Interviewer: The target is a peptidylprolyl isomerase: MGVTKTTHQEGSGAIPKPGQTVTIEYTGYLKDTTQPDNKGKKFDSSVGRGDFITRIGVGQVIKGWDEGVTTMKVGEKATLDITSDYAYGERGFTGHIPPRADLIFDVELKHVE

The starting design is a 90-residue minibinder: MSLREKVRKMSEEERREFVRDYVYLLGKFMRERGGVQREEAAEVIKRFLSKVFPDATEEEKEEFVNAAFSLSPTEMLSAKGILELLEKLR

Predicted complex (target, then binder):
């Protein structure tokens, strides 16, 4: 499995089903095993820009989110450890994410509708 | 009319349709190609822009691509990020 979830705060609400719209607060790091919590360079965050809203489980975000977030309850805060093939793959994302980069995301699932 | 002026004139429904189609196209591209390489993504974006804005110049399409790649990776592929980009172009 290309995503491993570690829960820091359990949620109490619904678990999103594929096709539902979720509201998420996230911070993403390049995985770097030489750093605390394997968190290397921060490449992206919703903090300060407003929560991220997306359909989930339908291929509109990286595979690690589609599979990881659909195991979370509303109110849950977790870390998703995502292998590159469940993220931006062999090609990465020009200017932000190098090829074959594993990622660490801190994620809070705030709402499902 | 410039790309910016055309964006300013879009109805809310047209903006939502543009953003929905863009997000679908780029999400599919990312999954099929295994990442987001700028040259390949730029071709996909510019082809989409030519369809929606048939009078857009290559310079205007390149400016859109540059603006898109200045967004965070998550936002460049998201409805929220592209809505905010369209707002900046108004």
């Amino acid at each position: 499995m290309g995503v491993t979830k570690t829960t820091h705060q359990e949620g109490s609400g619904a678990i999103p089903k594929p096709g539902q719209t979720v509201t998420i607060e996230y911070t993403g790091y390049l995985k770097d095993t030489t750093q605390p919590d394997n968190k290397g360079k921060k490449f992206d965050s919703s903090v300060g820009r407003g929560d991220f809203i997306t359909r989930i489980g339908v291929g509109q975000v990286i595979k690690g989110w589609d599979e990881g977030v659909t195991t979370m309850k509303v109110g849950e805060k977790a870390t998703l450890d995502i292998t590159s093939d469940y993220a931006y793959g062999e090609r990465g994302f020009t200017g932000h994410i190098p090829p074959r980069a594993d990622l660490i995301f801190d994620v809070e699932l705030k709402h499902v509708e | 009319m410039s790309l910016r002026e055309k964006v300013r004139k879009m109805s809310e429904e047209e903006r939502r349709e543009f953003v929905r189609d863009y997000v679908y196209l780029l999400g599919k591209f990312m999954r099929e190609r295994g990442g987001v390489q700028r040259e390949e993504a730029a071709e996909v974006i510019k082809r989409f822009l030519s369809k929606v804005f048939p009078d857009a110049t290559e310079e205007e399409k390149e400016e859109f691509v540059n603006a898109a790649f200045s967004l965070s990776p998550t936002e460049m592929l998201s409805a929220k990020g592209i809505l905010e980009l369209l707002e900046k172009l108004r």

Where do they meet?

Designer: The binder covers a hydrophobic patch that includes target residues Y26, F52, I62, Y88 and F93. The target also offers charged D44, R49, D66 and R91, and a loop whose backbone pairs with the binder's from R91 to T94. All structures and effects here are computed rather than measured, with each effect resting on how a predicted interface scores.

Interviewer: What happens when the binder takes V36Y and S72I together?

Designer: V36 packs against target F93 and forms backbone hydrogen bonds with G92 and T94, while S72 hydrogen-bonds to target D44 and R49. Predicted affinity falls steeply, and the mutant has no reliable placement. Added bulk or the lost hydroxyl could be responsible. The starting design remains the parent sequence.

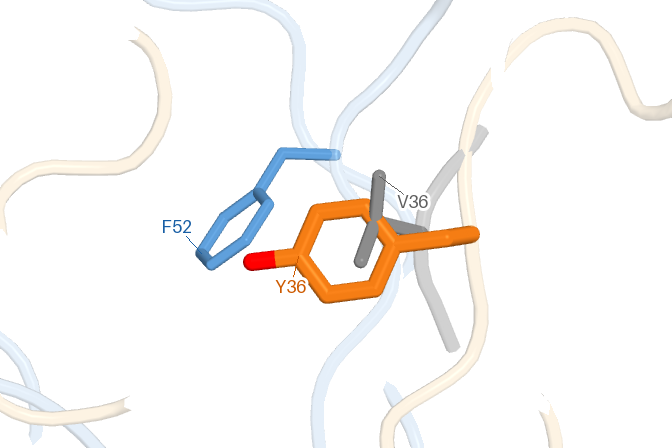
V36Y near target F52, with the old binder laid onto the new pose, the old side chain gray, the new one orange and target residues blue. Only one of the repeated predictions is pictured each time, with dashes for its possible hydrogen bonds; some don't hold up in repeat predictions, and the text doesn't count them.

Interviewer: What about R38F?

Designer: R38, in the binder's third helix, rests against target T94 and hydrogen-bonds to it through its own backbone. The mutation is predicted to be deleterious. The docking becomes uncertain, so I can only suggest that a rigid ring suits this polar neighbour less than flexible arginine does.

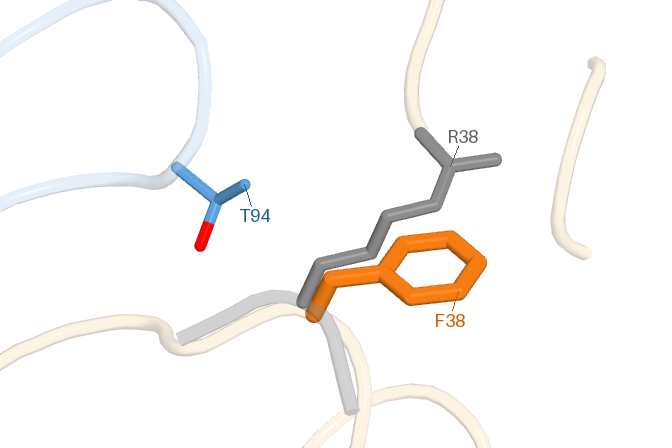
R38F beside target T94.

Interviewer: And V36S on its own?

Designer: This replaces the valine lying against target F93. The mutant comes out far behind in the prediction, with no dependable binding arrangement. Serine could make the same backbone bonds, so valine's side chain probably matters, through packing or by keeping the loop extended.

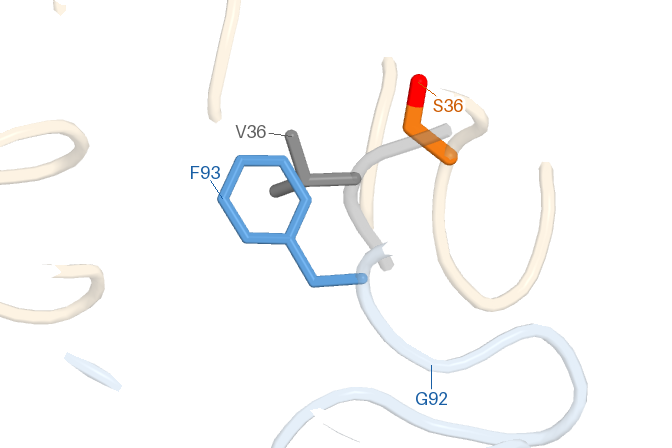
V36S with target G92 and F93.

Interviewer: How does Q37L fare, next door?

Designer: Q37 leans on target R91 and hydrogen-bonds to its backbone. Predicted affinity rises, and this mutant becomes the parent sequence. Leucine gives up the hydrogen bond but keeps the packing, and binder R33 now also packs against R91. Arginine has a long hydrocarbon stem, which may favor a nonpolar partner here.

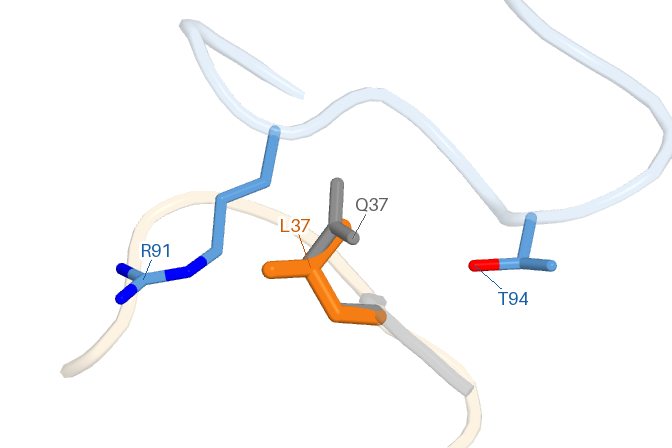
Q37L with target R91 and T94.

Interviewer: What do R31L and G34D do together?

Designer: R31 touches target G59 and K63, hydrogen-bonds to the V61 backbone and forms a salt bridge with D66. G34 pairs backbone to backbone with target R91. The mutant underperforms in silico. D34 keeps that pairing and adds contacts with target G89 and E90, but L31 finds no lasting partner, and binder R33 stops packing against R91. Losing arginine's reach and charge plausibly outweighs the gains, though the two effects cannot be separated.

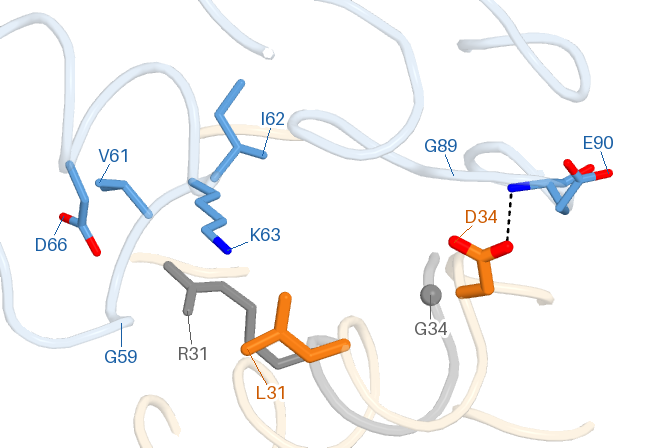
R31L and G34D among target G59, V61, K63, D66, G89 and E90.

Interviewer: And K80I?

Designer: K80, in the fifth helix, hydrogen-bonds to the target backbone at G50 and D51. This mutant is inferior by the score. Isoleucine trades those bonds for packing against target F52. Elsewhere, binder G34 gains a bond to target E90, but the losses include binder R31's salt bridge with D66. The backbone carbonyls at this edge may be better served by lysine's amino group.

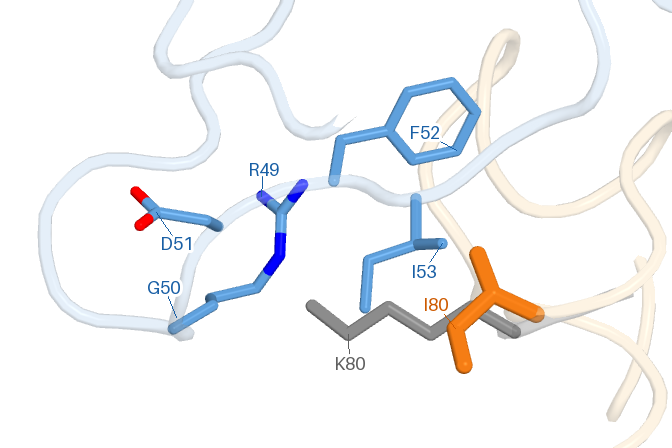
K80I with target R49, G50, D51 and F52.

Interviewer: What comes of L37F with S72F?

Designer: L37 lies against target R91, and S72 touches and hydrogen-bonds to target D44. The pair is predicted to be strongly deleterious, and no trustworthy complex emerges. Phenylalanine cannot replace serine's bond to a carboxylate, and either ring might crowd the interface.

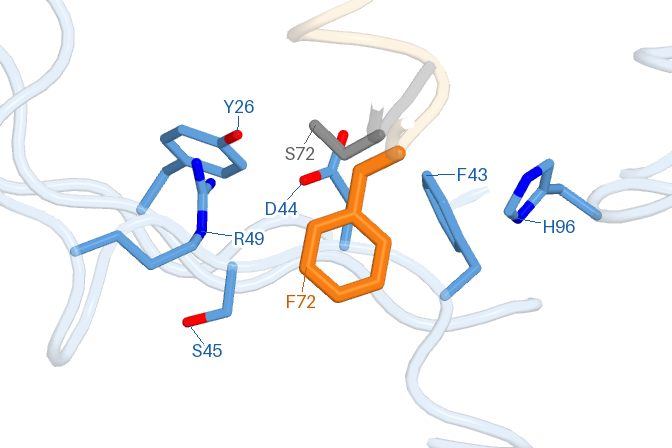
S72F among target Y26, F43, D44, R49 and H96.

Interviewer: How about V36A with P73V?

Designer: V36 contacts target F93, and P73 nestles among target D44, F93, H96 and I97. Predicted affinity falls sharply. The binder's position is too uncertain to read contacts from. Alanine offers less packing surface, and removing proline frees the loop backbone, so either could loosen the fit around F93.

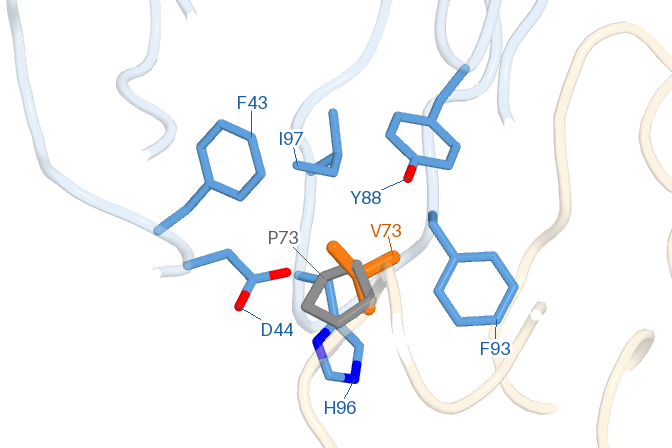
P73V among target F43, D44, F93, H96 and I97.

Interviewer: What does V36F do alone?

Designer: Again the valine supplies packing against target F93 and backbone bonds to G92 and T94. The mutant is far inferior by the score. F36 retains all of these, so its own contacts do not explain the result. Binder R31, however, loses target V61, K63 and D66 while gaining a bond to the G59 backbone. The larger ring may shift how the binder sits.

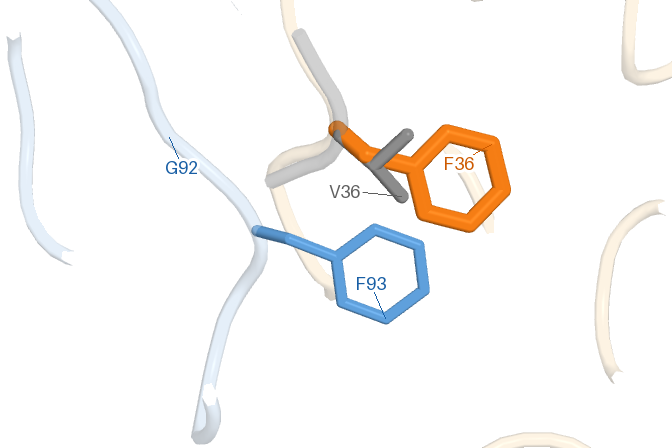
V36F with target G92 and F93.

Interviewer: And M30Q together with L77I?

Designer: M30 packs against target I62 and Y88, and L77 against target F93. This mutant comes out far ahead in the prediction and becomes the parent sequence. Q30 only grazes its target neighbours, while I77 now meets target F52 and V61. The backbones of binder V23 and L71 gain hydrogen bonds to target Q60 and H96, respectively, although some contacts disappear, including binder G34's bond to R91. The binder may settle into a better overall fit, but neither mutation can take the credit alone.

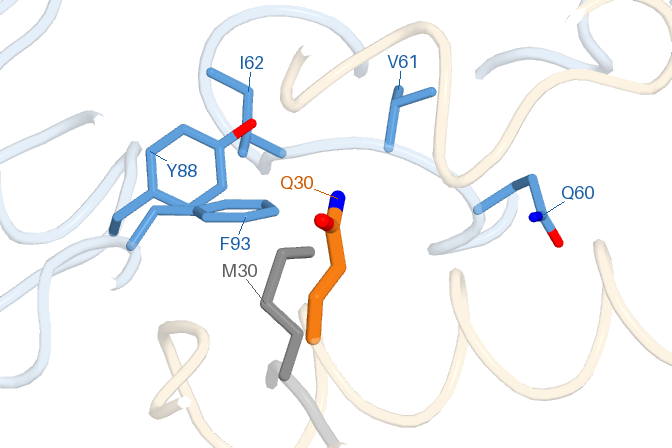
M30Q among target Q60, V61, I62, Y88 and F93.

Interviewer: What is the effect of F69Y?

Designer: F69, in the fourth helix, rests against target F93. The mutant underperforms badly in silico. Tyrosine keeps that contact, but the recently gained bonds to target Q60 and H96 vanish, and binder I77 leaves target F52. Accommodating a hydroxyl near this nonpolar contact may disturb the wider interface.

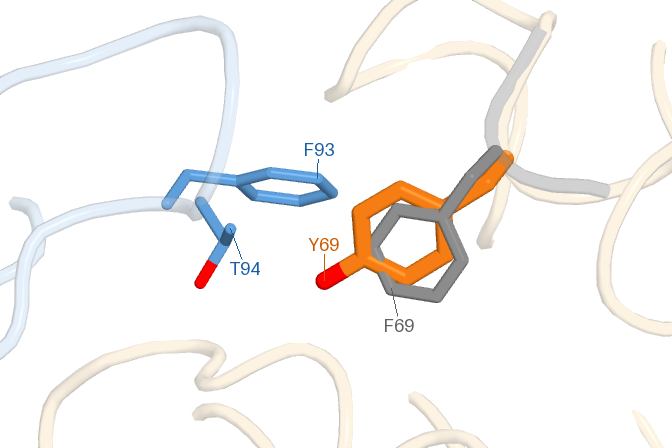
F69Y with target F93 and T94.

Interviewer: And the opposite exchange at another position, Y22F?

Designer: Y22, in the second helix, makes no consistent contact with the target. The mutation is predicted to be beneficial and joins the parent sequence. F22 makes none either, so contacts offer no explanation. An effect on the binder's own packing is one possibility.

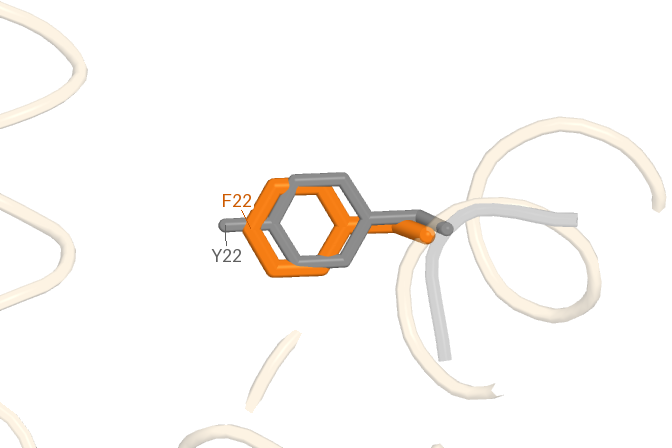
Y22F, with no target residue close enough to draw.

Interviewer: What about V36Q with P73N?

Designer: V36 still lies along the target loop at F93, and P73 now contacts target F43, D44, F93 and H96. Predicted affinity falls a long way, leaving no well-defined docking. Both mutations put polar amides where nonpolar side chains meet aromatic rings, which is probably a poor match.

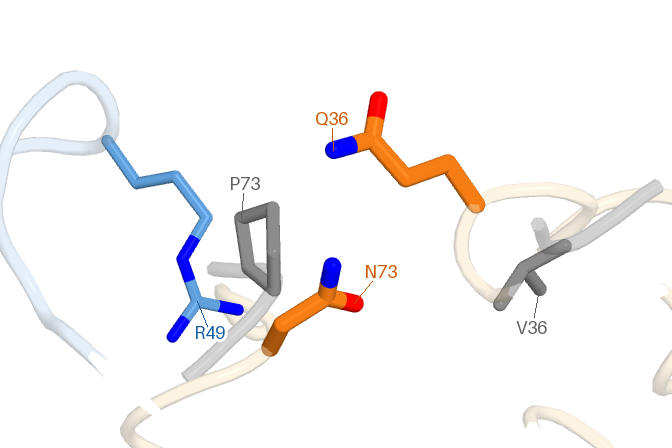
V36Q and P73N with target R49, the old binder laid onto the new pose.

Interviewer: How do V23L and E75D fare?

Designer: V23 bonds through its backbone to target Q60, while E75 packs against target R49 and forms a salt bridge with it. The mutant comes out far behind in the prediction. Both polar links survive, but D75 loses the packing. Binder K28 also loses its contacts with target V58 and G59, and binder R31 its bond to V61. Bulkier leucine could displace the second helix, or shorter aspartate could alter the fit around R49, which now has the like charge of binder K80 nearby.

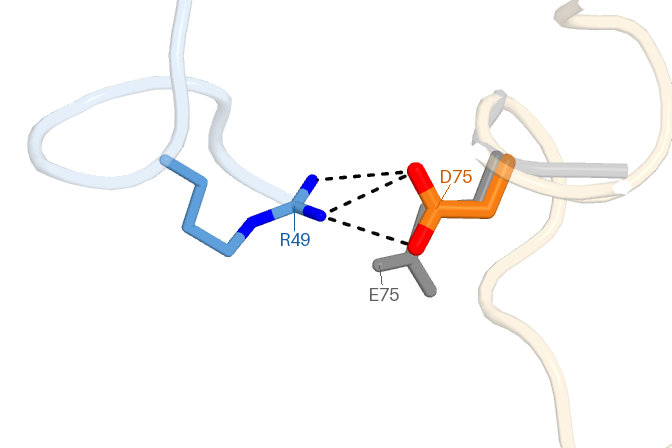
E75D beside target R49.

Interviewer: And V23N by itself?

Designer: Valine's only steady link to the target is that backbone bond to Q60. The mutation is predicted to be highly deleterious. Asparagine touches Q60 without making the bond, binder K28 again loses target V58 and G59, and binder F69 loses a backbone bond to target H96. A compact nonpolar residue may help seat this helix.

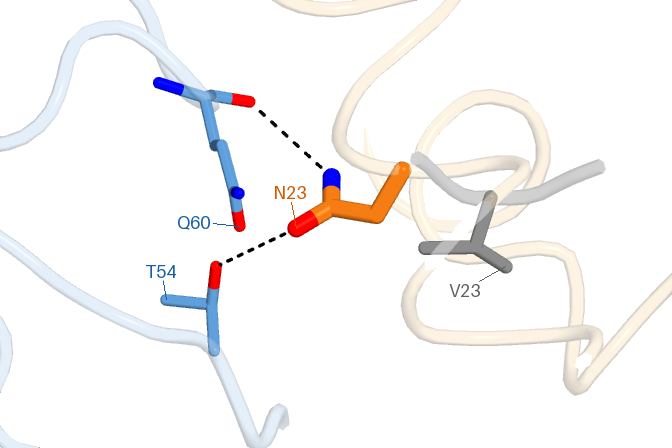
V23N with target T54 and Q60.

Interviewer: What happens with G34K and S72A?

Designer: G34 now only brushes target Y88, G89 and R91, while S72 still hydrogen-bonds to target D44. This mutant is greatly inferior by the score and cannot be placed reliably. Alanine lacks the bonding hydroxyl, and lysine might strain the glycine loop or repel R91. Either could account for it.

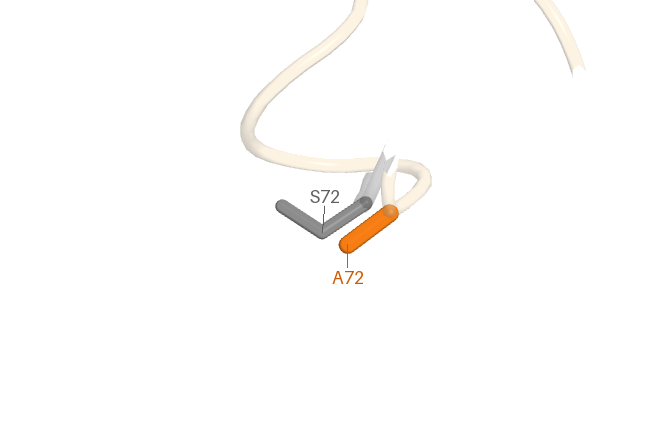
S72A, with the old binder laid onto the new pose and no target residue close enough to draw.

Interviewer: Which design is best overall?

Designer: The one carrying Y22F, M30Q, Q37L and L77I, which far outperforms the start in silico and has a confidently predicted interface: MSLREKVRKMSEEERREFVRDFVYLLGKFQRERGGVLREEAAEVIKRFLSKVFPDATEEEKEEFVNAAFSLSPTEMISAKGILELLEKLR

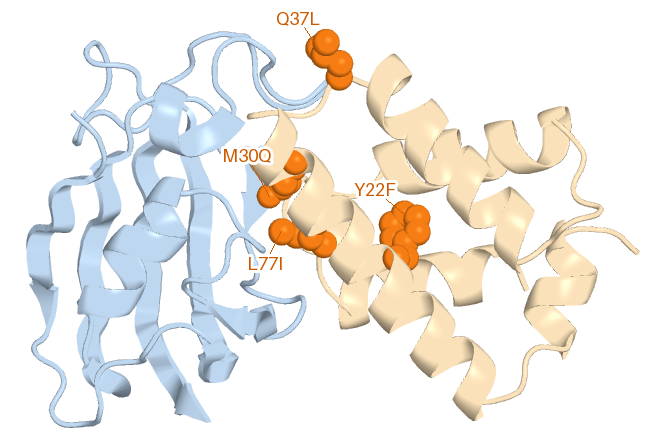
The final complex, with the target pale blue, the binder pale orange and side chains that differ from the start as orange spheres.

Interviewer: So what does this target want from a binder?

Designer: The predictions favor closely fitted nonpolar side chains over its hydrophobic patch: binder V36, F69 and P73 around target F93, and binder I77 against target F52 and V61. They prefer leucine to glutamine at binder position 37, beside target R91. In the binder's second helix they favor V23, F22 and Q30, although Q30 and I77 are supported only as a pair.

Around that packing, they favor polar partners with suitable reach: binder S72 and T74 for target D44, binder E75 for target R49, binder R31 for target D66 and the V61 backbone, and binder K80 for the target backbone near R49. Of these, only K80 is tested alone.

They disfavor serine or phenylalanine in place of binder V36, a hydroxyl on F69, asparagine at 23, and hydrophobic replacements for R38 or K80. Even a mutation that keeps its own contacts can lower predicted affinity, so each side chain needs judging by the fit of the whole interface.